User: The target is a DUF3630 domain-containing protein from Campylobacterota.

Target sequence: MSLLIPVDSNRRHEALLTTLDATEYWAFIELNEGQIENCTFYKEKDDINAFIETLIVQNDQEYVWQFQQEDISVLVAPTQRSIDEIVEAFLFSELHELK

Starting nanobody: QVQLVETGGGLVQPGGSLRLSCTASGFTLPIKSERWVRQAPGKGLEWLSGIWVADSRTTYADSVKGRFTISRDNAKNTLYLQMNSLQPDDTAVYFCAAVVTRDDEDENYLILNIYWGQGTQVTVSS

Predicted structure:
């Protein structure tokens, strides 16, 4: 499983979810059996040479057309901000689909 | 041995209230967060509520917001779910879950362990 998270830092413990327009780094999270197997940061989304399953966005007003055209699912994390919080919420199905 | 034990389930009439408890024992690392999740007959798991232990921040699924309240007694290591205005479609087995995390040296790998209780049955019926 893979998650893509727009964040403001390239350090996992400091990175916080941003809006798409405010993205400083793209955090690419690989999950295996409920564990973060790898967390990699990219300056550009196009540098990611792996399959992206799910994009995390901050709110329902985000413009996600380009990601939906790539068959990337979009989930909203309205209260979660850190990478670890978002991963926990994803595993418990707390995040909702973009309206 | 790490253990989560739910109590407080039972039979209640529509409109009634129950308080569930989940007592954690045997944890060697601090619990980071906890959740209540339920499974109705023939259905998948449904997340209901969560709490972050360090700051007591809480979240709720829309289906229970305003009716259910999550809380935690840190001295007793016990999680609670106060359930009000119960209806027949709240009938389910209710589980607590505890999240414990451990980082690796490189900060690129997170060991996330989720521990589950055995569940407690809640039945809402006239």

Reply: All structures and binding outcomes here are computed, and none is measured.

User: Numbering each chain sequentially, what does p.Arg35His/p.Ile111Gln/p.Leu112Thr do to the nanobody?

Reply: It underperforms badly in silico. In the baseline, CDR1 Arg35 forms salt bridges with target Glu88 and Glu94, while CDR3 Ile111 grazes target Gln35 and Leu112 rests against target Leu91. The candidate cannot be placed reliably, so lost charge pairing is only a plausible cause.

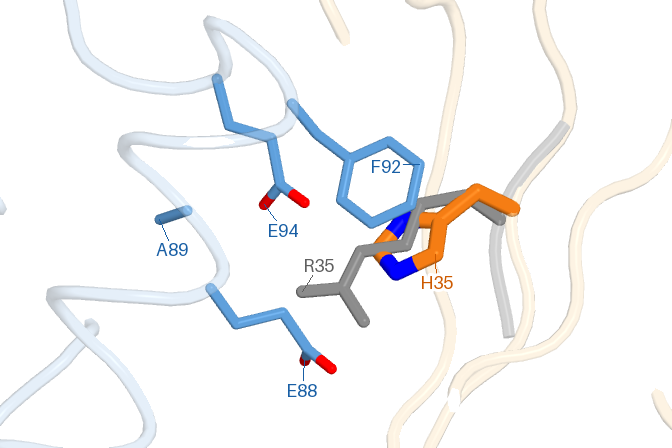
p.Arg35His near target Glu88, Phe92 and Glu94, with the old side chain gray, the new orange and the target blue. Here and below, any dashes link polar atoms that lie close in one sampled model; the discussion ignores those that don't recur across predictions.

User: What about p.Asp103Leu/p.Asn108Tyr/p.Tyr109Val?

Reply: The predicted effect is negative. CDR3 loses Asp103's salt bridge to target Arg12, Asn108's backbone hydrogen bond to target Cys39, and most of Tyr109's packing against target Ile36 and Glu37. Any of these losses could contribute.

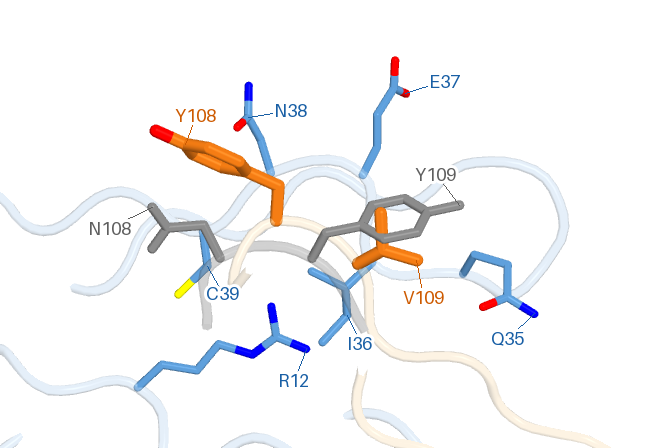
p.Asn108Tyr/p.Tyr109Val near target Arg12, Ile36, Glu37 and Cys39.

User: And p.Asn108Gln alone?

Reply: It is predicted to be neutral, and the baseline stays. The longer amide makes no lasting contact, suggesting that the backbone bond to target Cys39 is dispensable here.

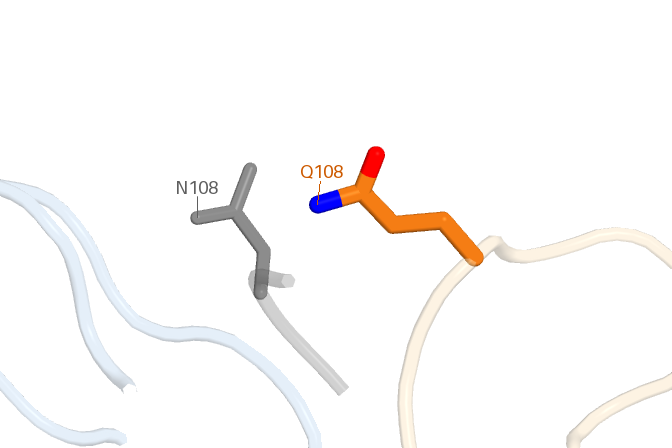
p.Asn108Gln, with the old binder superimposed on the new pose.

User: How does p.Leu112Ile fare?

Reply: It outperforms the baseline in silico and replaces it. Both isomers touch target Leu91 and hydrogen-bond through their backbone to target Gln35, so the contacts don't explain the gain. Isoleucine's branching near the backbone may favor an extended CDR3 shape.

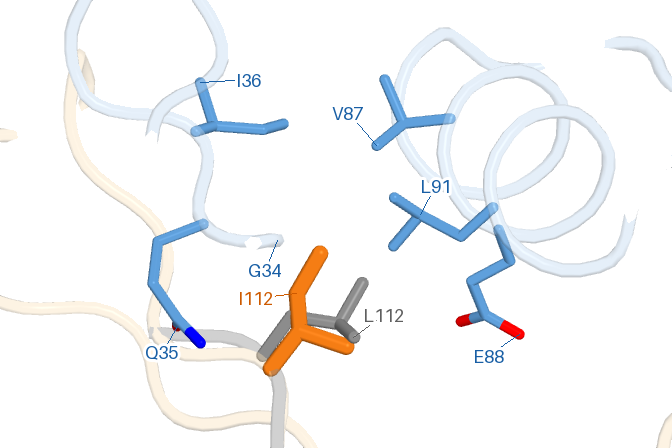
p.Leu112Ile near target Gln35, Val87 and Leu91.

User: What happens with p.Leu110Pro?

Reply: The modelled interaction gets weaker. CDR3 Leu110 nestles against target Arg12, Ile36 and Asp84, and pairs its backbone with that of Ile36. Proline loses the Asp84 contact and the hydrogen bond, and binder Asn108's bond to target Cys39 also goes. A rigid ring without an amide hydrogen probably disrupts this pairing.

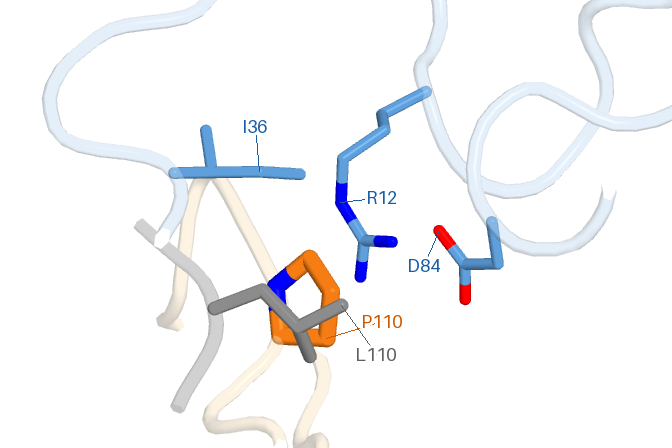
p.Leu110Pro beside target Arg12, Ile36 and Asp84.

User: And p.Val99Arg/p.Glu107Pro/p.Ile112Leu?

Reply: This candidate is expected to hurt severely. With no trustworthy pose, only the old contacts offer clues. Arginine may crowd the spot where binder Val99 meets target Glu88 and Phe92, proline may disturb Glu107's backbone bond to target Arg12, and Leu112 undoes the earlier gain.

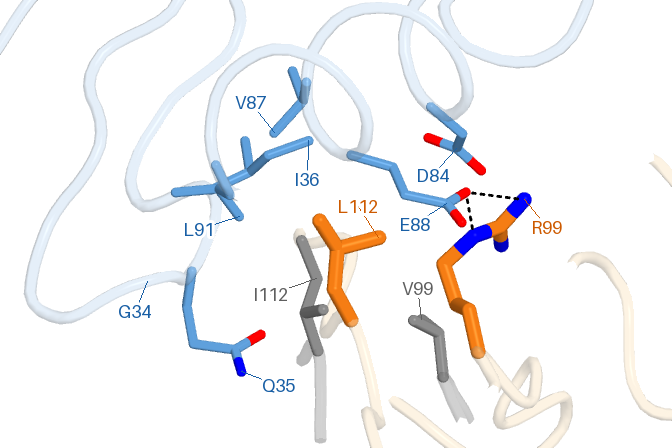
p.Val99Arg/p.Ile112Leu near target Gln35, Asp84, Glu88 and Leu91.

User: What does p.Val100Thr/p.Tyr109Lys do?

Reply: The pair is predicted to be beneficial, and both mutations join the baseline. CDR3 position 100 has no stable target contact either way. Lys109 gives up tyrosine's packing against target Ile36 but stays beside target Glu37, where a positive charge may suit. Binder Arg57 also gains a hydrogen bond to the backbone of target Thr79. Neither mutation can be credited alone.

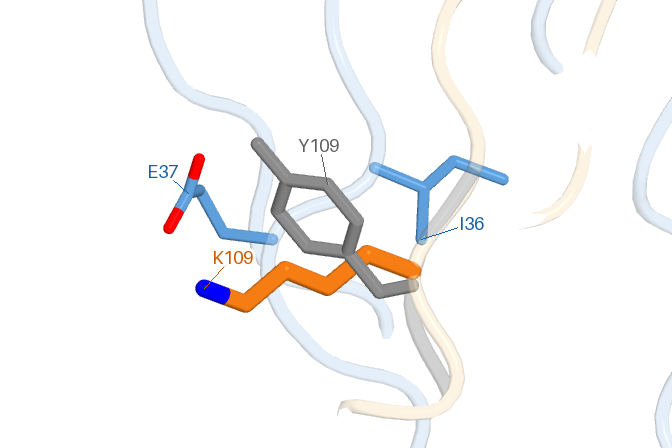
p.Tyr109Lys beside target Ile36 and Glu37.

User: How about p.Trp52Lys/p.Leu110Val/p.Ile112Leu?

Reply: The predicted effect is strongly negative. CDR2 Lys52 trades aromatic packing against target Gln80 and Glu85 for a salt bridge to Glu85. The shorter Val110 no longer reaches target Asp84, and Leu112 only brushes the surface. One new charge pair apparently cannot offset so much loosened packing.

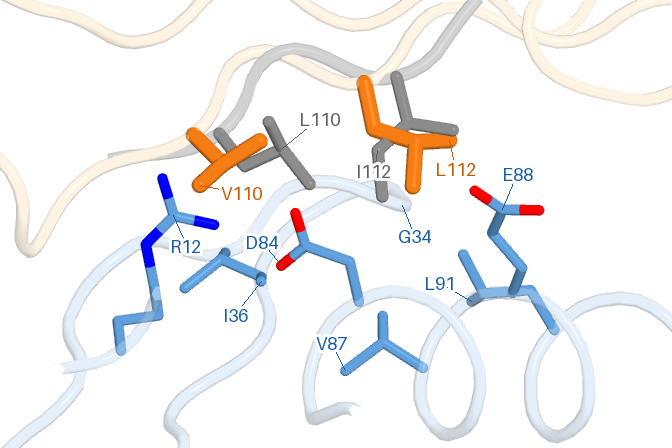
p.Leu110Val/p.Ile112Leu near target Arg12, Ile36, Asp84 and Leu91.

User: And p.Leu110Arg?

Reply: It underperforms in silico. Arginine keeps the backbone bond to target Ile36 and adds a salt bridge to target Asp84. However, it sits close to target Arg12, which loses its salt bridge with binder Asp103. That loss and the repulsion probably outweigh the new attraction.

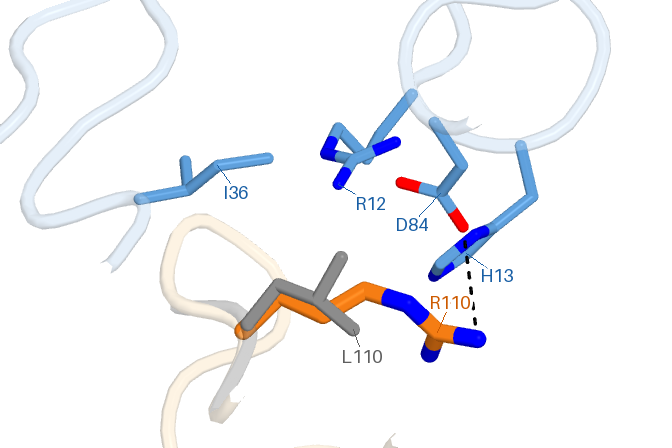
p.Leu110Arg among target Arg12, His13, Ile36 and Asp84.

User: What comes of p.Thr59Gly/p.Leu110Ile?

Reply: The combination is predicted to be deleterious. Glycine removes CDR2 Thr59's packing against target Thr79, and Ile110 keeps the backbone bond but misses target Asp84. A new salt bridge from binder Asp55 to target Arg81 seems insufficient to compensate.

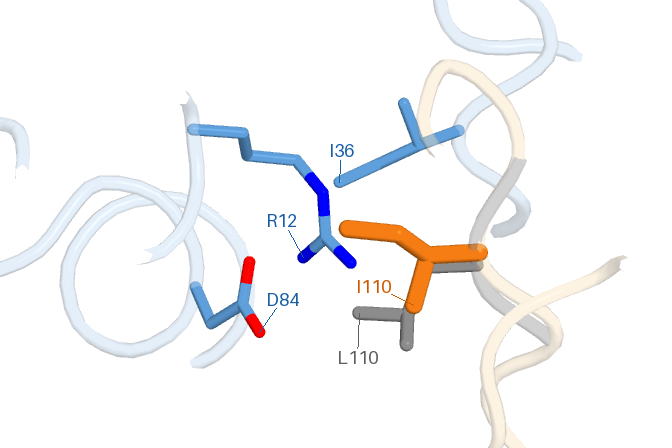
p.Leu110Ile beside target Arg12, Ile36 and Asp84.

User: How does p.Trp52Tyr/p.Asp104Gly/p.Ile111Lys compare?

Reply: The modelled interaction gets stronger, making this the baseline. Tyr52 still lies against target Glu85, though no longer Gln80. In CDR3, position 104 remains without a firm contact, Lys111 skims target Gln35 as isoleucine does, and Lys109 loses its packing against target Glu37. These contacts don't explain the gain, though a more positive binder may suit this acidic site.

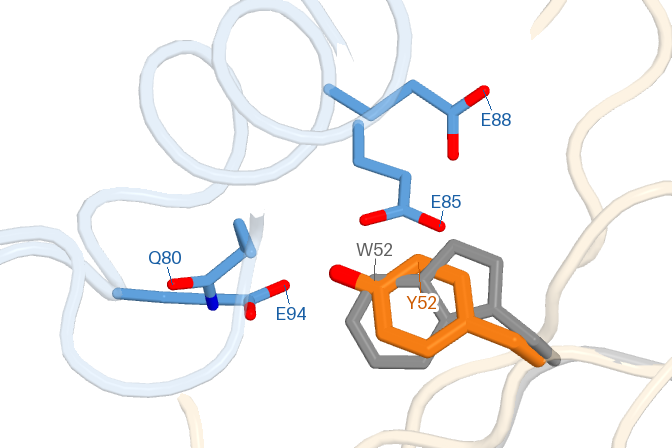
p.Trp52Tyr near target Gln80, Glu85 and Glu88.

User: And p.Arg35Asp/p.Thr59Asn/p.Asp103Gly?

Reply: It underperforms by a wide margin in silico. Asp35 puts a negative charge beside target Glu88 and Glu94, likely turning attraction into repulsion. Gly103 also drops the links to target Arg12 and His13, while Asn59 adds a hydrogen bond to target Thr79.

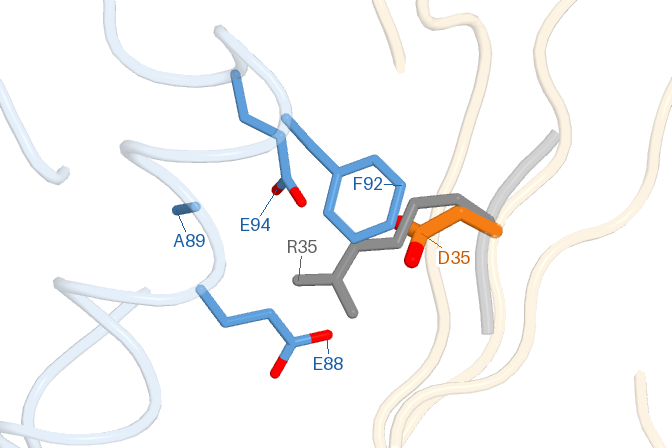
p.Arg35Asp near target Glu88, Phe92 and Glu94.

User: What about p.Arg35His/p.Asn108Leu?

Reply: The modelled interaction gets much weaker. His35 still touches target Phe92 but, shorter and mostly uncharged, lacks arginine's salt bridges. Binder Ser33 also loses its hydrogen bond to target Glu88, although binder Lys32 now pairs with that glutamate. Leu108 preserves the backbone bond to target Cys39, so position 35 is the likelier cause.

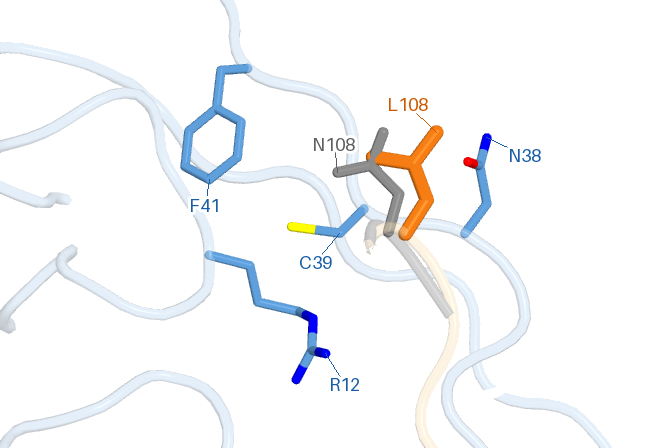
p.Asn108Leu near target Arg12, Asn38, Cys39 and Phe41.

User: How does p.Arg35Ala/p.Lys111Thr/p.Ile112Leu do?

Reply: It is predicted to be highly deleterious. Ala35 forms no salt bridges and scarcely reaches target Phe92. Thr111 and Leu112 add packing against target Gln35 and Glu88 respectively, which apparently cannot make up for the missing arginine.

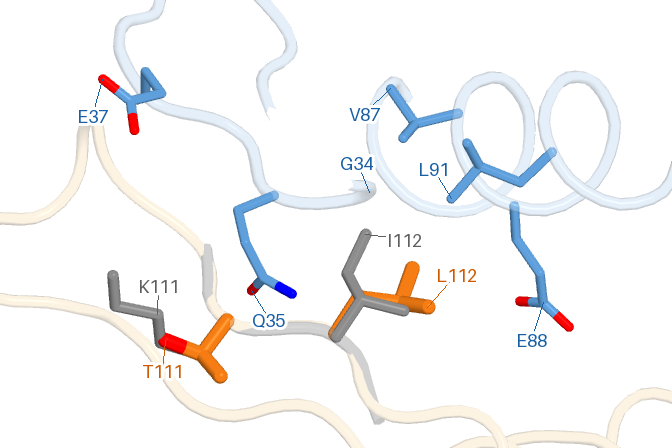
p.Lys111Thr/p.Ile112Leu near target Gln35, Glu88 and Leu91.

User: And p.Thr59Ala?

Reply: The predicted effect is neutral, so Thr59 stays. Alanine keeps only a glancing contact with target Thr79, suggesting that this packing matters little. That points toward Ile110 in the earlier p.Thr59Gly/p.Leu110Ile candidate, though glycine could carry its own cost.

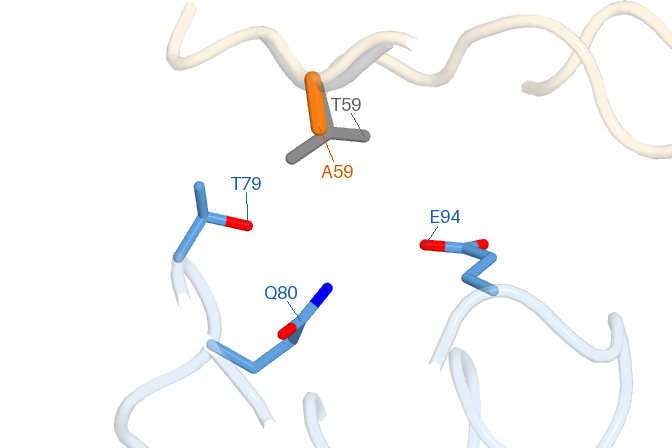
p.Thr59Ala near target Thr79, Gln80 and Glu94.

User: What does p.Ile112Met/p.Ile114Leu give?

Reply: It is expected to hurt. Met112 retains the contacts with target Gln35 and Leu91 and adds Glu88, while CDR3 Leu114 still meets target Phe92. The contacts offer no clear reason, but the more flexible side chains may support the loop less well.

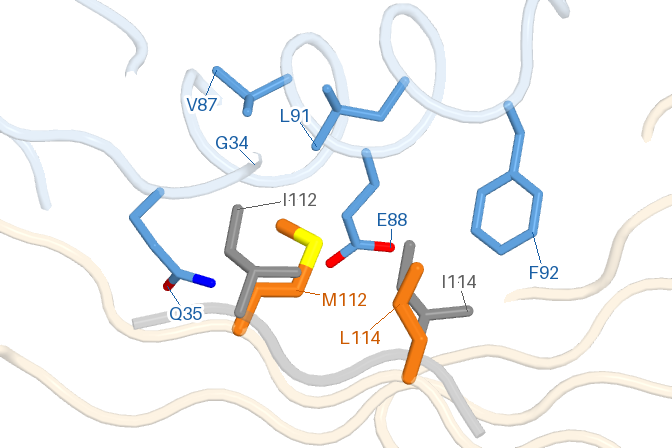
p.Ile112Met/p.Ile114Leu near target Gln35, Glu88, Leu91 and Phe92.

User: Which design ranks highest overall?

Reply: The one carrying p.Trp52Tyr/p.Val100Thr/p.Asp104Gly/p.Tyr109Lys/p.Ile111Lys/p.Leu112Ile. It far outperforms the start in silico, with a confidently predicted interface.

Final sequence: QVQLVETGGGLVQPGGSLRLSCTASGFTLPIKSERWVRQAPGKGLEWLSGIYVADSRTTYADSVKGRFTISRDNAKNTLYLQMNSLQPDDTAVYFCAAVTTRDGEDENKLKINIYWGQGTQVTVSS

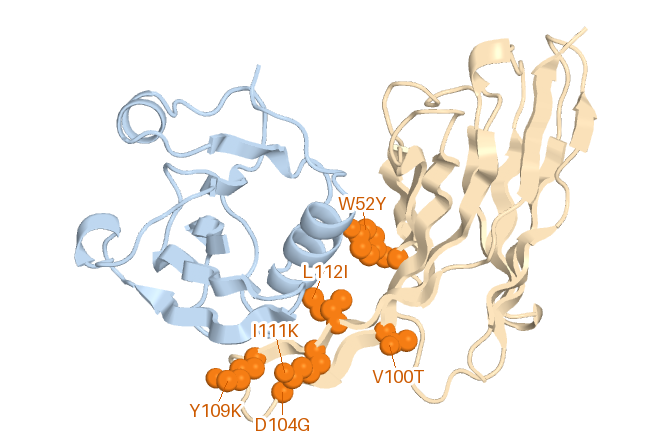
The whole final complex, with the target pale blue, the binder pale orange and side chains that differ from the start as orange spheres.

User: What does this target want from a binder?

Reply: The predictions favor positive charge facing the target's glutamates: Arg35 for Glu88 and Glu94, and Arg57, alongside an aromatic residue at 52, for Glu85. They also favor a hydrophobic cover for target Phe92, supplied by binder Ala97, Val99, Ile114 and Trp116.

In CDR3, they favor leucine at 110, with its backbone paired to target Ile36, and isoleucine at 112 against target Leu91. The best design also keeps Asp103 opposite target Arg12. Lysines at 109 and 111 appear in improved candidates, though only with other mutations, and positions 59 and 108 tolerate modest changes.

The predictions argue against replacing Arg35, since every candidate lacking it fares far worse, albeit always with other mutations. They also disfavor proline or arginine at 110, probably valine and isoleucine there too, and a return to leucine at 112.